Remodelling a nanobody surface against a helical protein from Myxococcia

The binder covers a patch made mostly of two neighboring helices, together with a short stretch of loop leading into the second. The patch is mixed: greasy side chains sit among arginines and acids, so a good partner needs both nonpolar bulk and well-placed polar groups. The target is a cytoplasmic protein from Myxococcia, possibly one domain of a longer chain, and the binder is a nanobody, a single antibody domain that makes contact mainly through three loops, CDR1 to CDR3. Everything here about structure and binding was calculated; none of it was measured at the bench.

Target sequence: MTRKMLFLVFTDEACRQNHALLYATDLRSKGHDVKVILEGAATGSFRLLDDKESMFSRLFARAKDMGIIAGACKRASGGCATGREDRNVADIVEREGVQMLSDLEGHAGIEAFVRDGYEVVVF
Starting nanobody sequence: QVQLQESGGGLVQPGGSLRLSCAASGDTSGMVEVGWYRQSPGKQRELVATIFPYLAENHVYSVKGRFTISRENAKNAWYLQMNSLKPEDTGVYYCHAFLWTDRTSWGQGTQVTVSS

A model of the two together, with the target as the first chain:
């Protein structure tokens, strides 16, 4: 039985972020519908994409190839989660072609996923 | 620590085929991504093909359609099948493993020479 899963990744802790991508790619490769949204402090990890040898970069590239990356929270990518305005992350998100999600007052909303039957997992 | 050993390189004529093998030994747990890179004379080392061992076998990546990566989990080994070889494929081929510890392990390299 295939499942629909939405992973919300808030944590900036590297091991947990990498596990979220590991689980998402594993589940997708086994036929489940999996989407990942990076939110809050987790958006800071987009800076790691410049290091092609980081674990995050390798797993993220694979997840992106598999159609798993639904987007990044727009306000968080502009620095709101850190209390510091910083367009560097937002520029990387745009460069990578990752959708900026802003349908809930500038944040990524999840209602459409919930309505479509997605089970929500928070990291 | 993981140790990697390549085999299967050699001299082959254009249009020929070679199968490279990589055997992993030591602590082989935690290999996230494995694959092959190559270094042609005067160029930087470049990616050829990768596979993520935990994914289903049909989720492999290869830069060239003439090259196919596969794995044999029971032997901690992976392979690069190279078909329709061209002189531009000449170079040193390295097997590669990326570990959960954010460390990369490399083999010593095996020479592939495509020449008439």
């Amino acid at each position: 039985m295939t499942r629909k899963m939405l992973f919300l990744v808030f944590t900036d802790e590297a091991c947990r972020q990498n596990h979220a991508l590991l689980y998402a790619t594993d589940l997708r490769s086994k036929g489940h519908d999996v989407k990942v949204i990076l939110e809050g402090a987790a958006t800071g990890s987009f800076r790691l994409l410049d290091d092609k040898e980081s674990m995050f970069s390798r797993l993220f590239a694979r997840a992106k190839d598999m159609g798993i990356i639904a987007g990044a929270c727009k306000r968080a990518s502009g620095g709101c989660a850190t209390g510091r305005e910083d367009r560097n992350v937002a520029d990387i998100v745009e460069r990578e072609g990752v959708q900026m999600l802003s349908d809930l007052e500038g944040h990524a909303g999840i209602e459409a996923f919930v309505r479509d039957g997605y089970e929500v997992v928070v990291f | 620590q993981v140790q990697l050993q390549e085999s299967g390189g050699g001299l082959v004529q254009p249009g020929g085929s070679l199968r490279l093998s990589c055997a992993a030994s030591g602590d082989t747990s935690g290999m996230v991504e494995v694959g092959w890179y190559r270094q042609s004379p005067g160029k930087q080392r470049e990616l050829v093909a990768t596979i993520f061992p935990y994914l289903a076998e049909n989720h492999v990546y290869s830069v060239k359609g003439r090259f196919t990566i596969s794995r044999e989990n029971a032997k901690n080994a992976w392979y690069l099948q190279m078909n329709s070889l061209k002189p531009e494929d000449t170079g040193v081929y390295y097997c590669h493993a990326f570990l959960w510890t954010d460390r990369t392990s490399w083999g010593q390299g095996t020479q592939v020479t495509v020449s008439s």

Residues are numbered sequentially along each chain. On the target, L22, T25, D26 and S29 line one part of the helical surface, while M55, R58, L59, R62, D65 and M66 line the other, with E53 and S54 in the loop. In the starting model, the binder's CDR1 placed V32 on M55 and paired E33 with R58 through a salt bridge. CDR2 supplied F52, Y54, L55 and H59, and CDR3 supplied F98, W100 and D102. Each mutant below was compared with the parent sequence, meaning the best design up to that point.

1. The first mutant carried D102F, in CDR3. In the parent sequence, the side chain of D102 hydrogen-bonded to the backbone of the target's M55. What D102F did, basically, was reduce predicted binding, so D102 was kept. The model gave no reliable placement for F102. A likely reason is that a large nonpolar ring cannot replace the hydrogen bond made by a small, charged side chain.

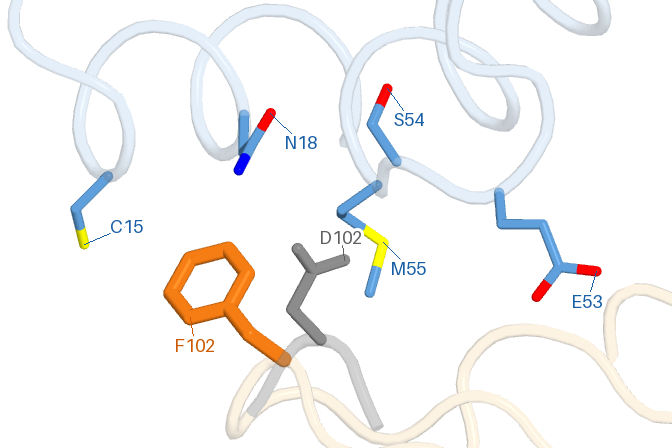
Close-up of D102F, with the old side chain in gray, the new one in orange and target residues C15, N18, E53, S54 and M55 in blue. Each close-up shows one of several predicted models, with close polar atoms joined by dashes; the description keeps to bonds found in a majority of the models.

2. The next mutant combined F52M in CDR2 with T104H in CDR3. F52 lay against the target's L59 and R62, while T104 only grazed E53. With F52M and T104H, the predicted hold of the binder on the target tightened, and both substitutions were carried forward. M52 kept the contacts with L59 and R62. H104 packed on E53 and hydrogen-bonded to its backbone, and the backbones of the binder's T50 and H59 each gained a hydrogen bond to R62, although F98 lost its contact with E53. The new polar contacts probably helped, but the pair does not show how much each substitution contributed.

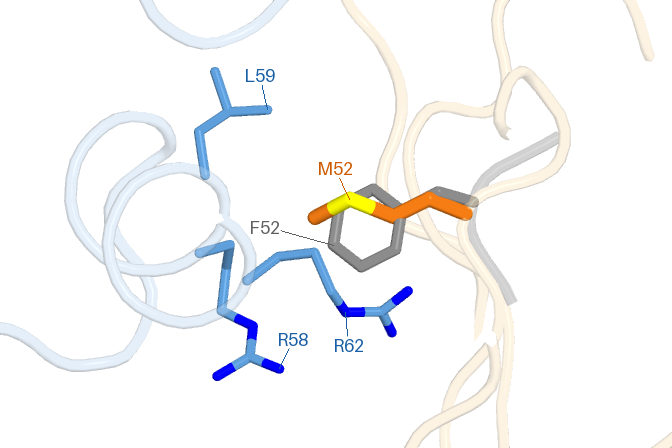
Close-up of F52M beside target residues R58, L59 and R62.

3. Two neighbors in CDR2 changed together in this mutant: L55V and A56D. L55 packed against the target's T25, S29 and R62, and A56 touched S29 while its backbone hydrogen-bonded to the same residue. In simulations of the complex with the target, the L55V, A56D variant was predicted to bind far less favorably than the parent sequence, which was retained. Neither new residue could be placed with confidence. Valine offers less nonpolar surface than leucine, and aspartate brings a charge where a small neutral residue had been; either could have contributed.

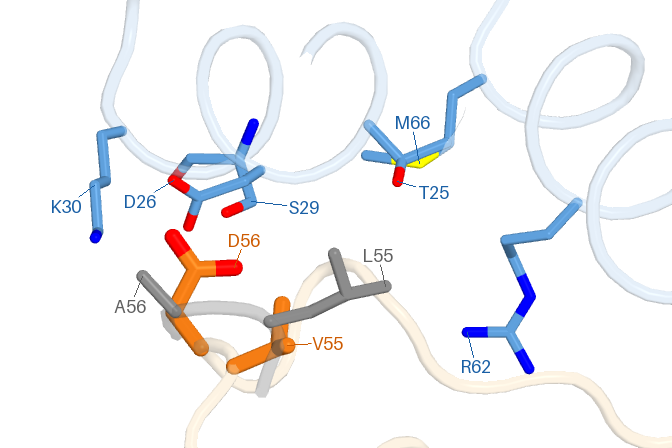
Close-up of L55V and A56D, laid onto the earlier design's pose, with target residues T25, D26, S29, K30, R62 and M66.

4. L55 was also replaced in the next mutant, which paired L55Y with E57D. L55 still packed on the target's T25, S29 and R62, whereas E57, further along CDR2, had no steady contact with the target. What L55Y and E57D did, basically, was reduce predicted binding by a wide margin, and neither was kept. The model was unsure where Y55 and D57 would sit. Tyrosine is bulkier and more polar than leucine, which may not suit this spot, though the effect of E57D was not separated out.

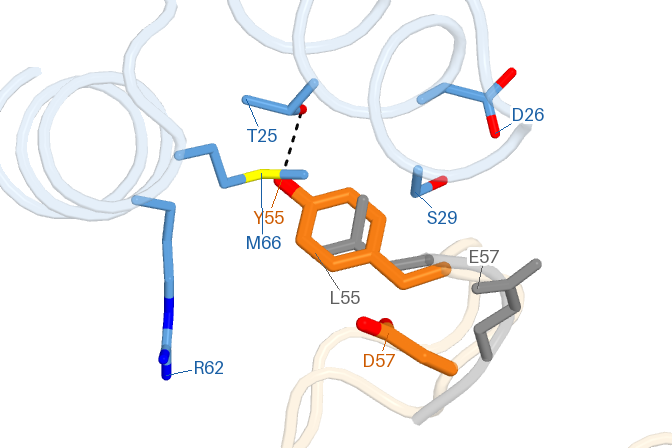
Close-up of L55Y and E57D, with target residues T25, D26, S29, R62 and M66.

5. This mutant joined V32F in CDR1 to L99W in CDR3. V32 rested on the target's M55, and L99 made only slight contact with that same methionine. With V32F and L99W, the binder's predicted hold on the target tightened, and both entered the parent sequence. F32 reached M55, R58 and L59, while W99 touched M55 no more than L99 had. M52 shifted its packing from L59 to R58, keeping R62. The larger nonpolar ring at position 32 is a plausible source of the gain, but the two substitutions were not tested apart.

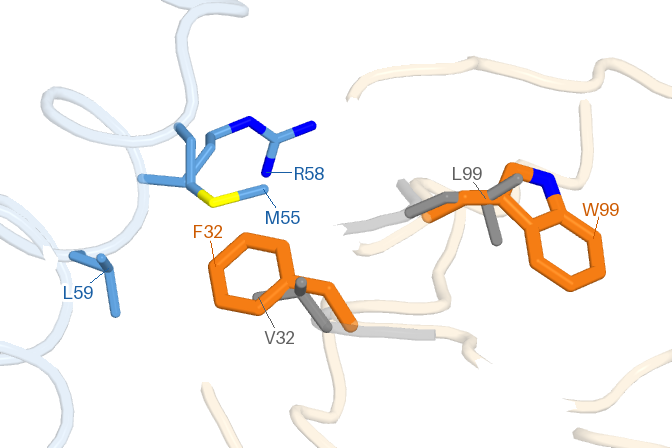
Close-up of V32F and L99W, with target residues M55, R58 and L59.

6. M52D was tested alone. In the parent sequence, M52 in CDR2 packed on the target's R58 and R62. In simulations of the complex with the target, the M52D variant was predicted to bind far less favorably than the parent sequence, so M52 stayed. D52 had no dependable modelled position. An acid might have been expected to suit two arginines, but aspartate is short and charged, and it probably could not replace the nonpolar packing that both phenylalanine and methionine had provided.

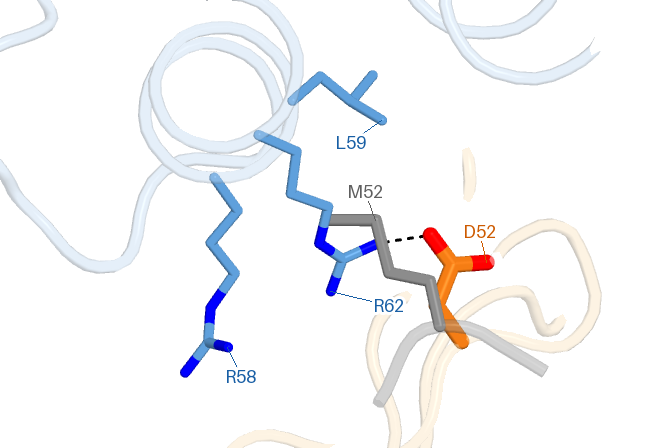
Close-up of M52D beside target residues R58, L59 and R62.

7. Here A56P in CDR2 was combined with D102E in CDR3. A56 packed on the target's S29 and made a backbone hydrogen bond to it; D102 no longer had a steady contact with the target in this parent sequence. What A56P and D102E did, basically, was cut predicted binding severely, and the parent sequence stood. P56 still packed on S29 but without the hydrogen bond. E102 packed on M55, yet F32 lost its contact with R58, and F98 lost its contact with S54. The combined losses probably outweighed the one new contact, and neither substitution can be singled out.

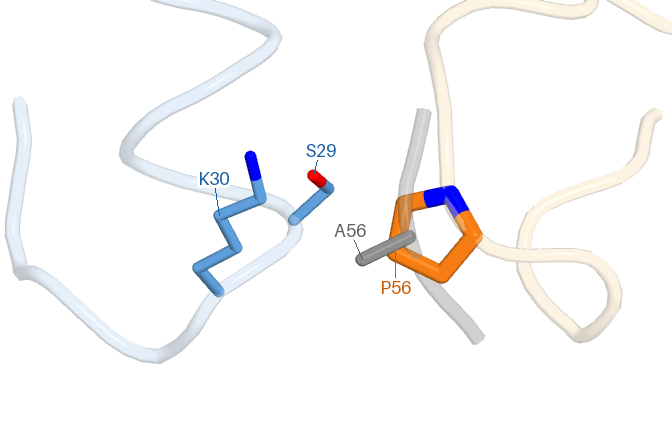
Close-up of A56P beside target residues S29 and K30.

8. A56P appeared next with V34I, a CDR1 substitution. A56 had the same packing and backbone hydrogen bond to the target's S29, while V34 had no steady contact with the target. With V34I and A56P, the predicted hold of the binder loosened greatly, and neither was adopted. I34 also stayed clear of the target. P56 kept its packing on S29 but not the hydrogen bond, L55 came away from S29, and Y61 came away from D65. The lost contacts offer a likely reason, though not a way to divide the blame.

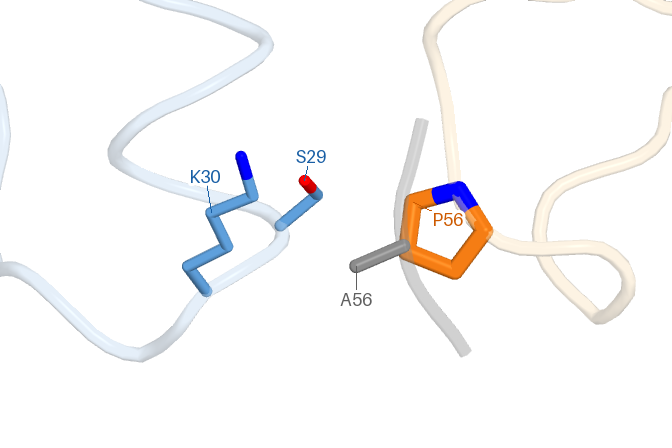
Close-up of A56P in the mutant that also carried V34I, with target residues S29 and K30.

9. Two CDR3 substitutions came together in this mutant, H96N and F98Y. H96 had no steady contact with the target, while F98 packed on the target's S54, M55 and R58. In simulations of the complex with the target, the H96N, F98Y variant was predicted to bind far less favorably than the parent sequence, which was left unchanged. N96 still made no steady contact. Y98 kept only R58, and E33 no longer packed on that arginine. Tyrosine's added hydroxyl makes the ring more polar, which may suit the position beside M55 poorly, but H96N could also have played a part.

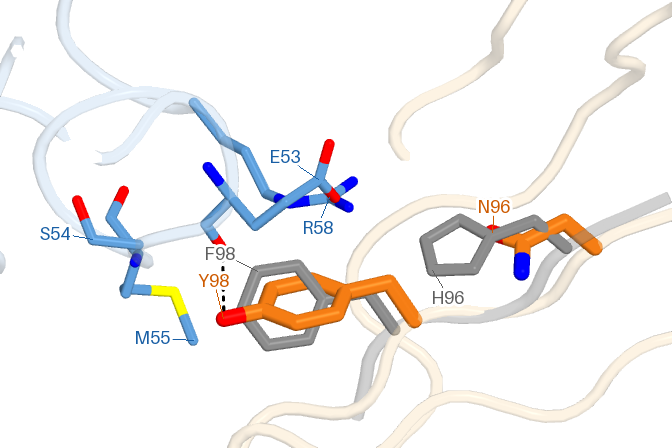
Close-up of F98Y and H96N, with target residues E53, S54, M55 and R58.

10. W99R was a single substitution in CDR3, at a residue that made only marginal contact with the target's M55. What W99R did, basically, was boost predicted binding, so R99 joined the parent sequence. The new arginine touched M55 just as lightly as the tryptophan had. The contacts therefore do not explain the gain.

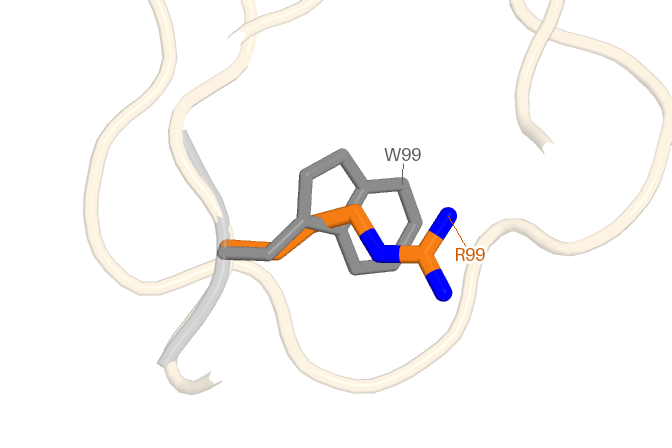
Close-up of W99R, with no target residue close enough to be drawn.

11. V34I and A56P were then tested together in the parent sequence that now carried R99. V34 was still out of steady contact with the target, and A56 still packed on S29 and held it with a backbone hydrogen bond. With V34I and A56P, the predicted hold of the binder loosened greatly, and both were left out. This time neither residue had a trustworthy modelled position, so there are no new contacts to interpret. Having R99 in place of W99 did not rescue the pair.

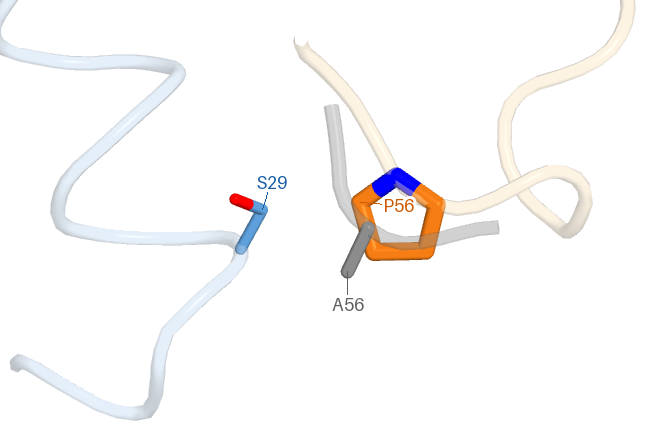
Close-up of A56P in the parent sequence carrying R99, with target residue S29.

12. Adjacent CDR2 residues changed in the mutant with Y54H and L55W. Y54 packed on the target's L22 and D26 and hydrogen-bonded to T25; L55 packed on T25, S29 and R62. In simulations of the complex with the target, the Y54H, L55W variant was predicted to bind far less favorably than the parent sequence, and both original residues remained. The model could not settle on positions for H54 or W55. Histidine has a smaller ring than tyrosine, and tryptophan is much bulkier than leucine, so a poor fit at either site is plausible.

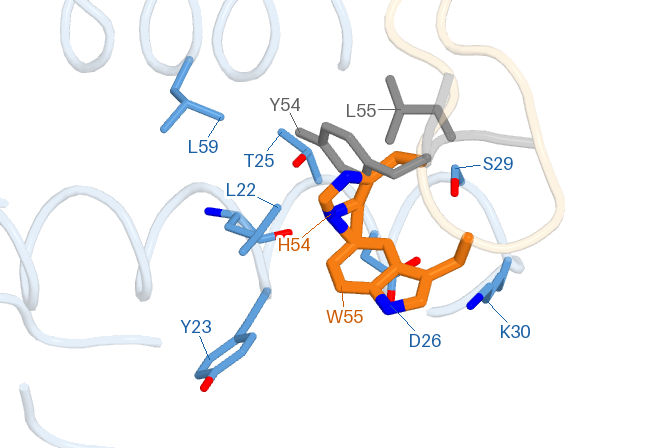
Close-up of L55W and Y54H, laid onto the earlier design's pose, with target residues L22, Y23, T25, D26, S29, K30 and L59.

13. This mutant combined G30S in CDR1 with R99W in CDR3, the latter restoring an earlier residue. G30 had no steady contact with the target, and R99 made only light contact with M55. What G30S and R99W did, basically, was leave predicted binding about as it was, so the parent sequence was kept. S30 also stayed out of contact, and W99 touched M55 as lightly as R99 had. The contacts do not show whether G30S offset a cost from losing R99.

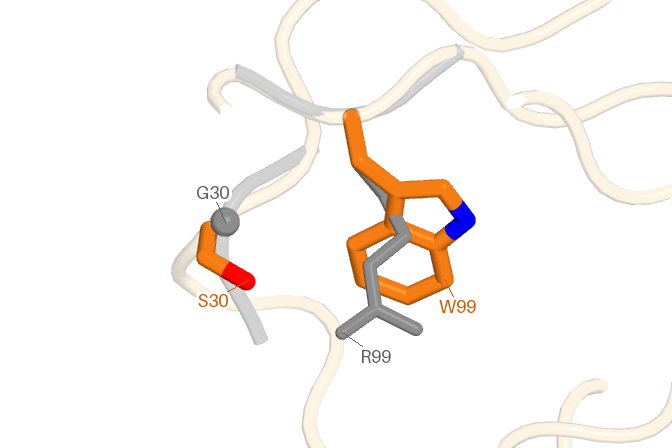
Close-up of R99W and G30S, with no target residue close enough to be drawn.

14. A56P and D102E were paired once more, now alongside R99. A56 packed on the target's S29 and hydrogen-bonded to it through its backbone, and D102 lightly touched M55. With A56P and D102E, the predicted hold of the binder on the target was about unchanged, and neither substitution was carried forward. P56 kept the packing but lost the hydrogen bond, and L55 lost S29, while M52 gained L59. E102 touched M55 only lightly. Unlike the earlier test of this pair, F32 kept R58 and F98 kept S54, which may be why the cost did not recur.

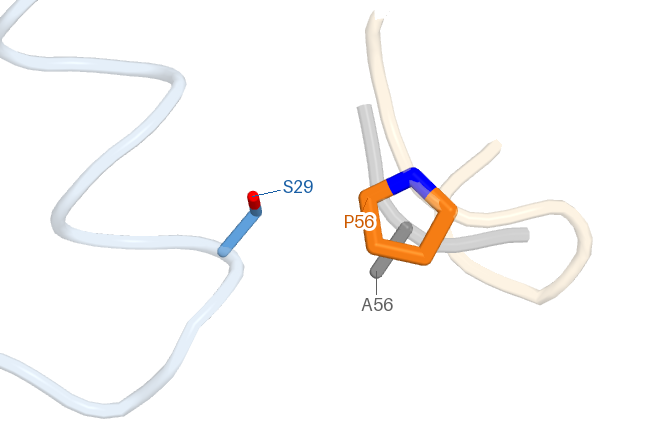
Close-up of A56P in the mutant that also carried D102E, with target residue S29.

15. Y54R in CDR2 was joined by H104S in CDR3. Y54 packed on the target's L22 and D26 and hydrogen-bonded to T25; H104 packed on E53 and hydrogen-bonded to its backbone. In simulations of the complex with the target, the Y54R, H104S variant was predicted to bind far less favorably than the parent sequence, which kept both residues. Neither replacement had a dependable position. Arginine lacks tyrosine's aromatic ring, and serine is much smaller than histidine, so contacts at both ends may have suffered.

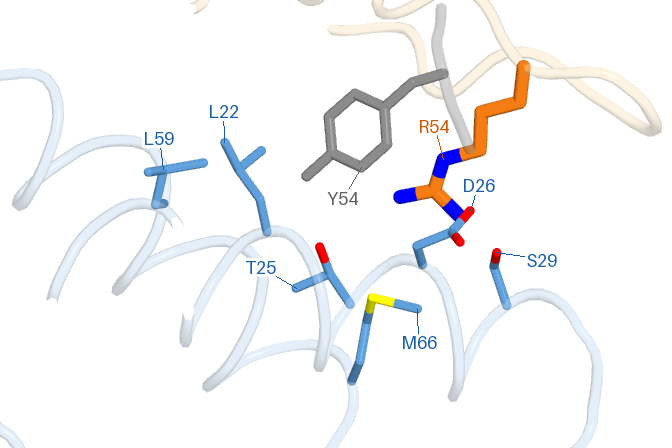
Close-up of Y54R, with target residues L22, T25, D26, S29, L59 and M66.

16. D102W returned to the CDR3 aspartate, this time as a lone substitution. D102 now made only light contact with the target's M55. What D102W did, basically, was reduce predicted binding by a wide margin, and D102 was retained. The model offered no convincing placement for W102. As with phenylalanine at this position, a large nonpolar ring in place of a small acid is the likely problem.

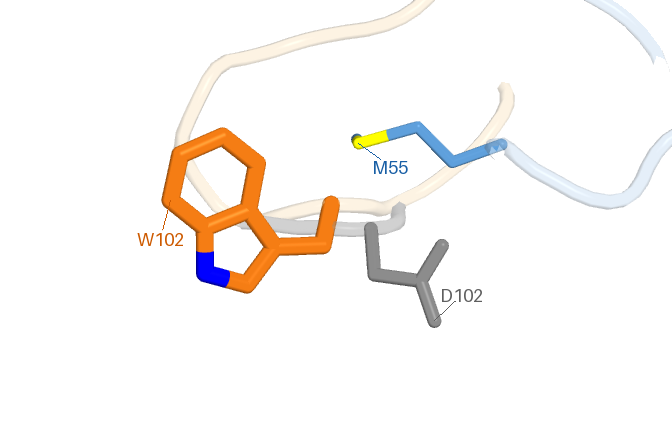
Close-up of D102W, laid onto the earlier design's pose, with target residue M55.

17. The last mutant carried I51L and L55I, both in CDR2. I51 made slight contact with the target's R62, while L55 packed on T25, S29 and R62. With I51L and L55I, the predicted hold of the binder loosened greatly, and the parent sequence stood. Neither new side chain could be placed reliably. Both swaps preserved size and nonpolar character, so the likely issue is side-chain shape, although the contacts cannot say at which position.

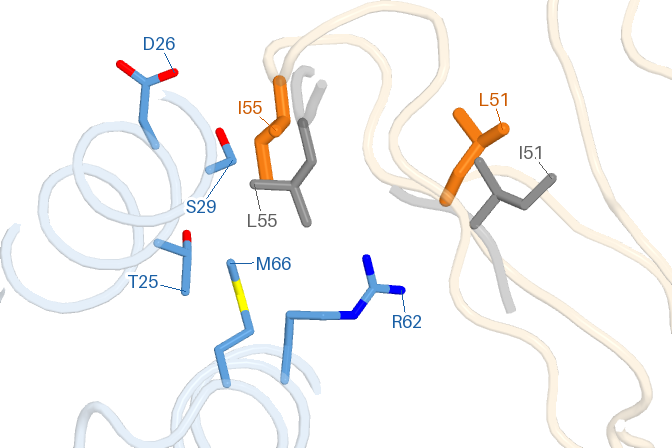
Close-up of L55I and I51L, with target residues T25, D26, S29, R62 and M66.

The best design overall was therefore the parent sequence reached with W99R. It differs from the start by V32F, F52M, L99R and T104H, and its predicted binding was far better. The modelled interface carries moderate confidence.

Final nanobody sequence: QVQLQESGGGLVQPGGSLRLSCAASGDTSGMFEVGWYRQSPGKQRELVATIMPYLAENHVYSVKGRFTISRENAKNAWYLQMNSLKPEDTGVYYCHAFRWTDRHSWGQGTQVTVSS

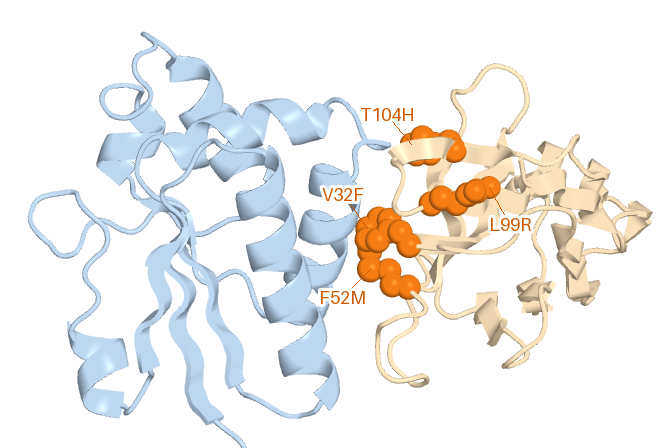
The whole final complex, with the target in pale blue, the binder in pale orange and the side chains that differ from the start shown as orange spheres.

What this target wants from a binder, as far as the predictions go, is a nonpolar core framed by a few specific polar contacts. CDR2 carries much of it. Position 55 favored leucine: valine, isoleucine, tyrosine and tryptophan all appeared in much weaker mutants, though always with a second substitution. Position 54 favored tyrosine, which meets L22, D26 and T25; histidine and arginine fared badly, also in pairs. Position 52 needs nonpolar reach over the R58 and R62 side chains, and the lone M52D argues clearly against a short acid there.

In CDR1, the predictions favor a large aromatic residue at position 32, against M55, R58 and L59, although V32F was tested only alongside L99W. E33, which was never varied, pairs with R58 and is worth keeping. In CDR3, phenylalanine at 98 looks preferable to tyrosine, with the caveat that H96N came along, and histidine at 104 suits E53. Position 102 should not take a large aromatic ring, since phenylalanine and tryptophan each failed to help on their own; glutamate was tolerated in one setting but not another. Arginine was favored over tryptophan at 99 when tested alone, for reasons the contacts leave open.

Some cautions are less certain. Proline at 56 gives up a backbone hydrogen bond to S29, and its outcome depended on what accompanied it. V34I accompanied it in both of the mutants that weakened binding most consistently, so it is best avoided until tested alone. Overall, the predictions favor preserving the leucine and tyrosine of CDR2, adding nonpolar bulk around M55 and R58, and keeping short acids out of the packed center.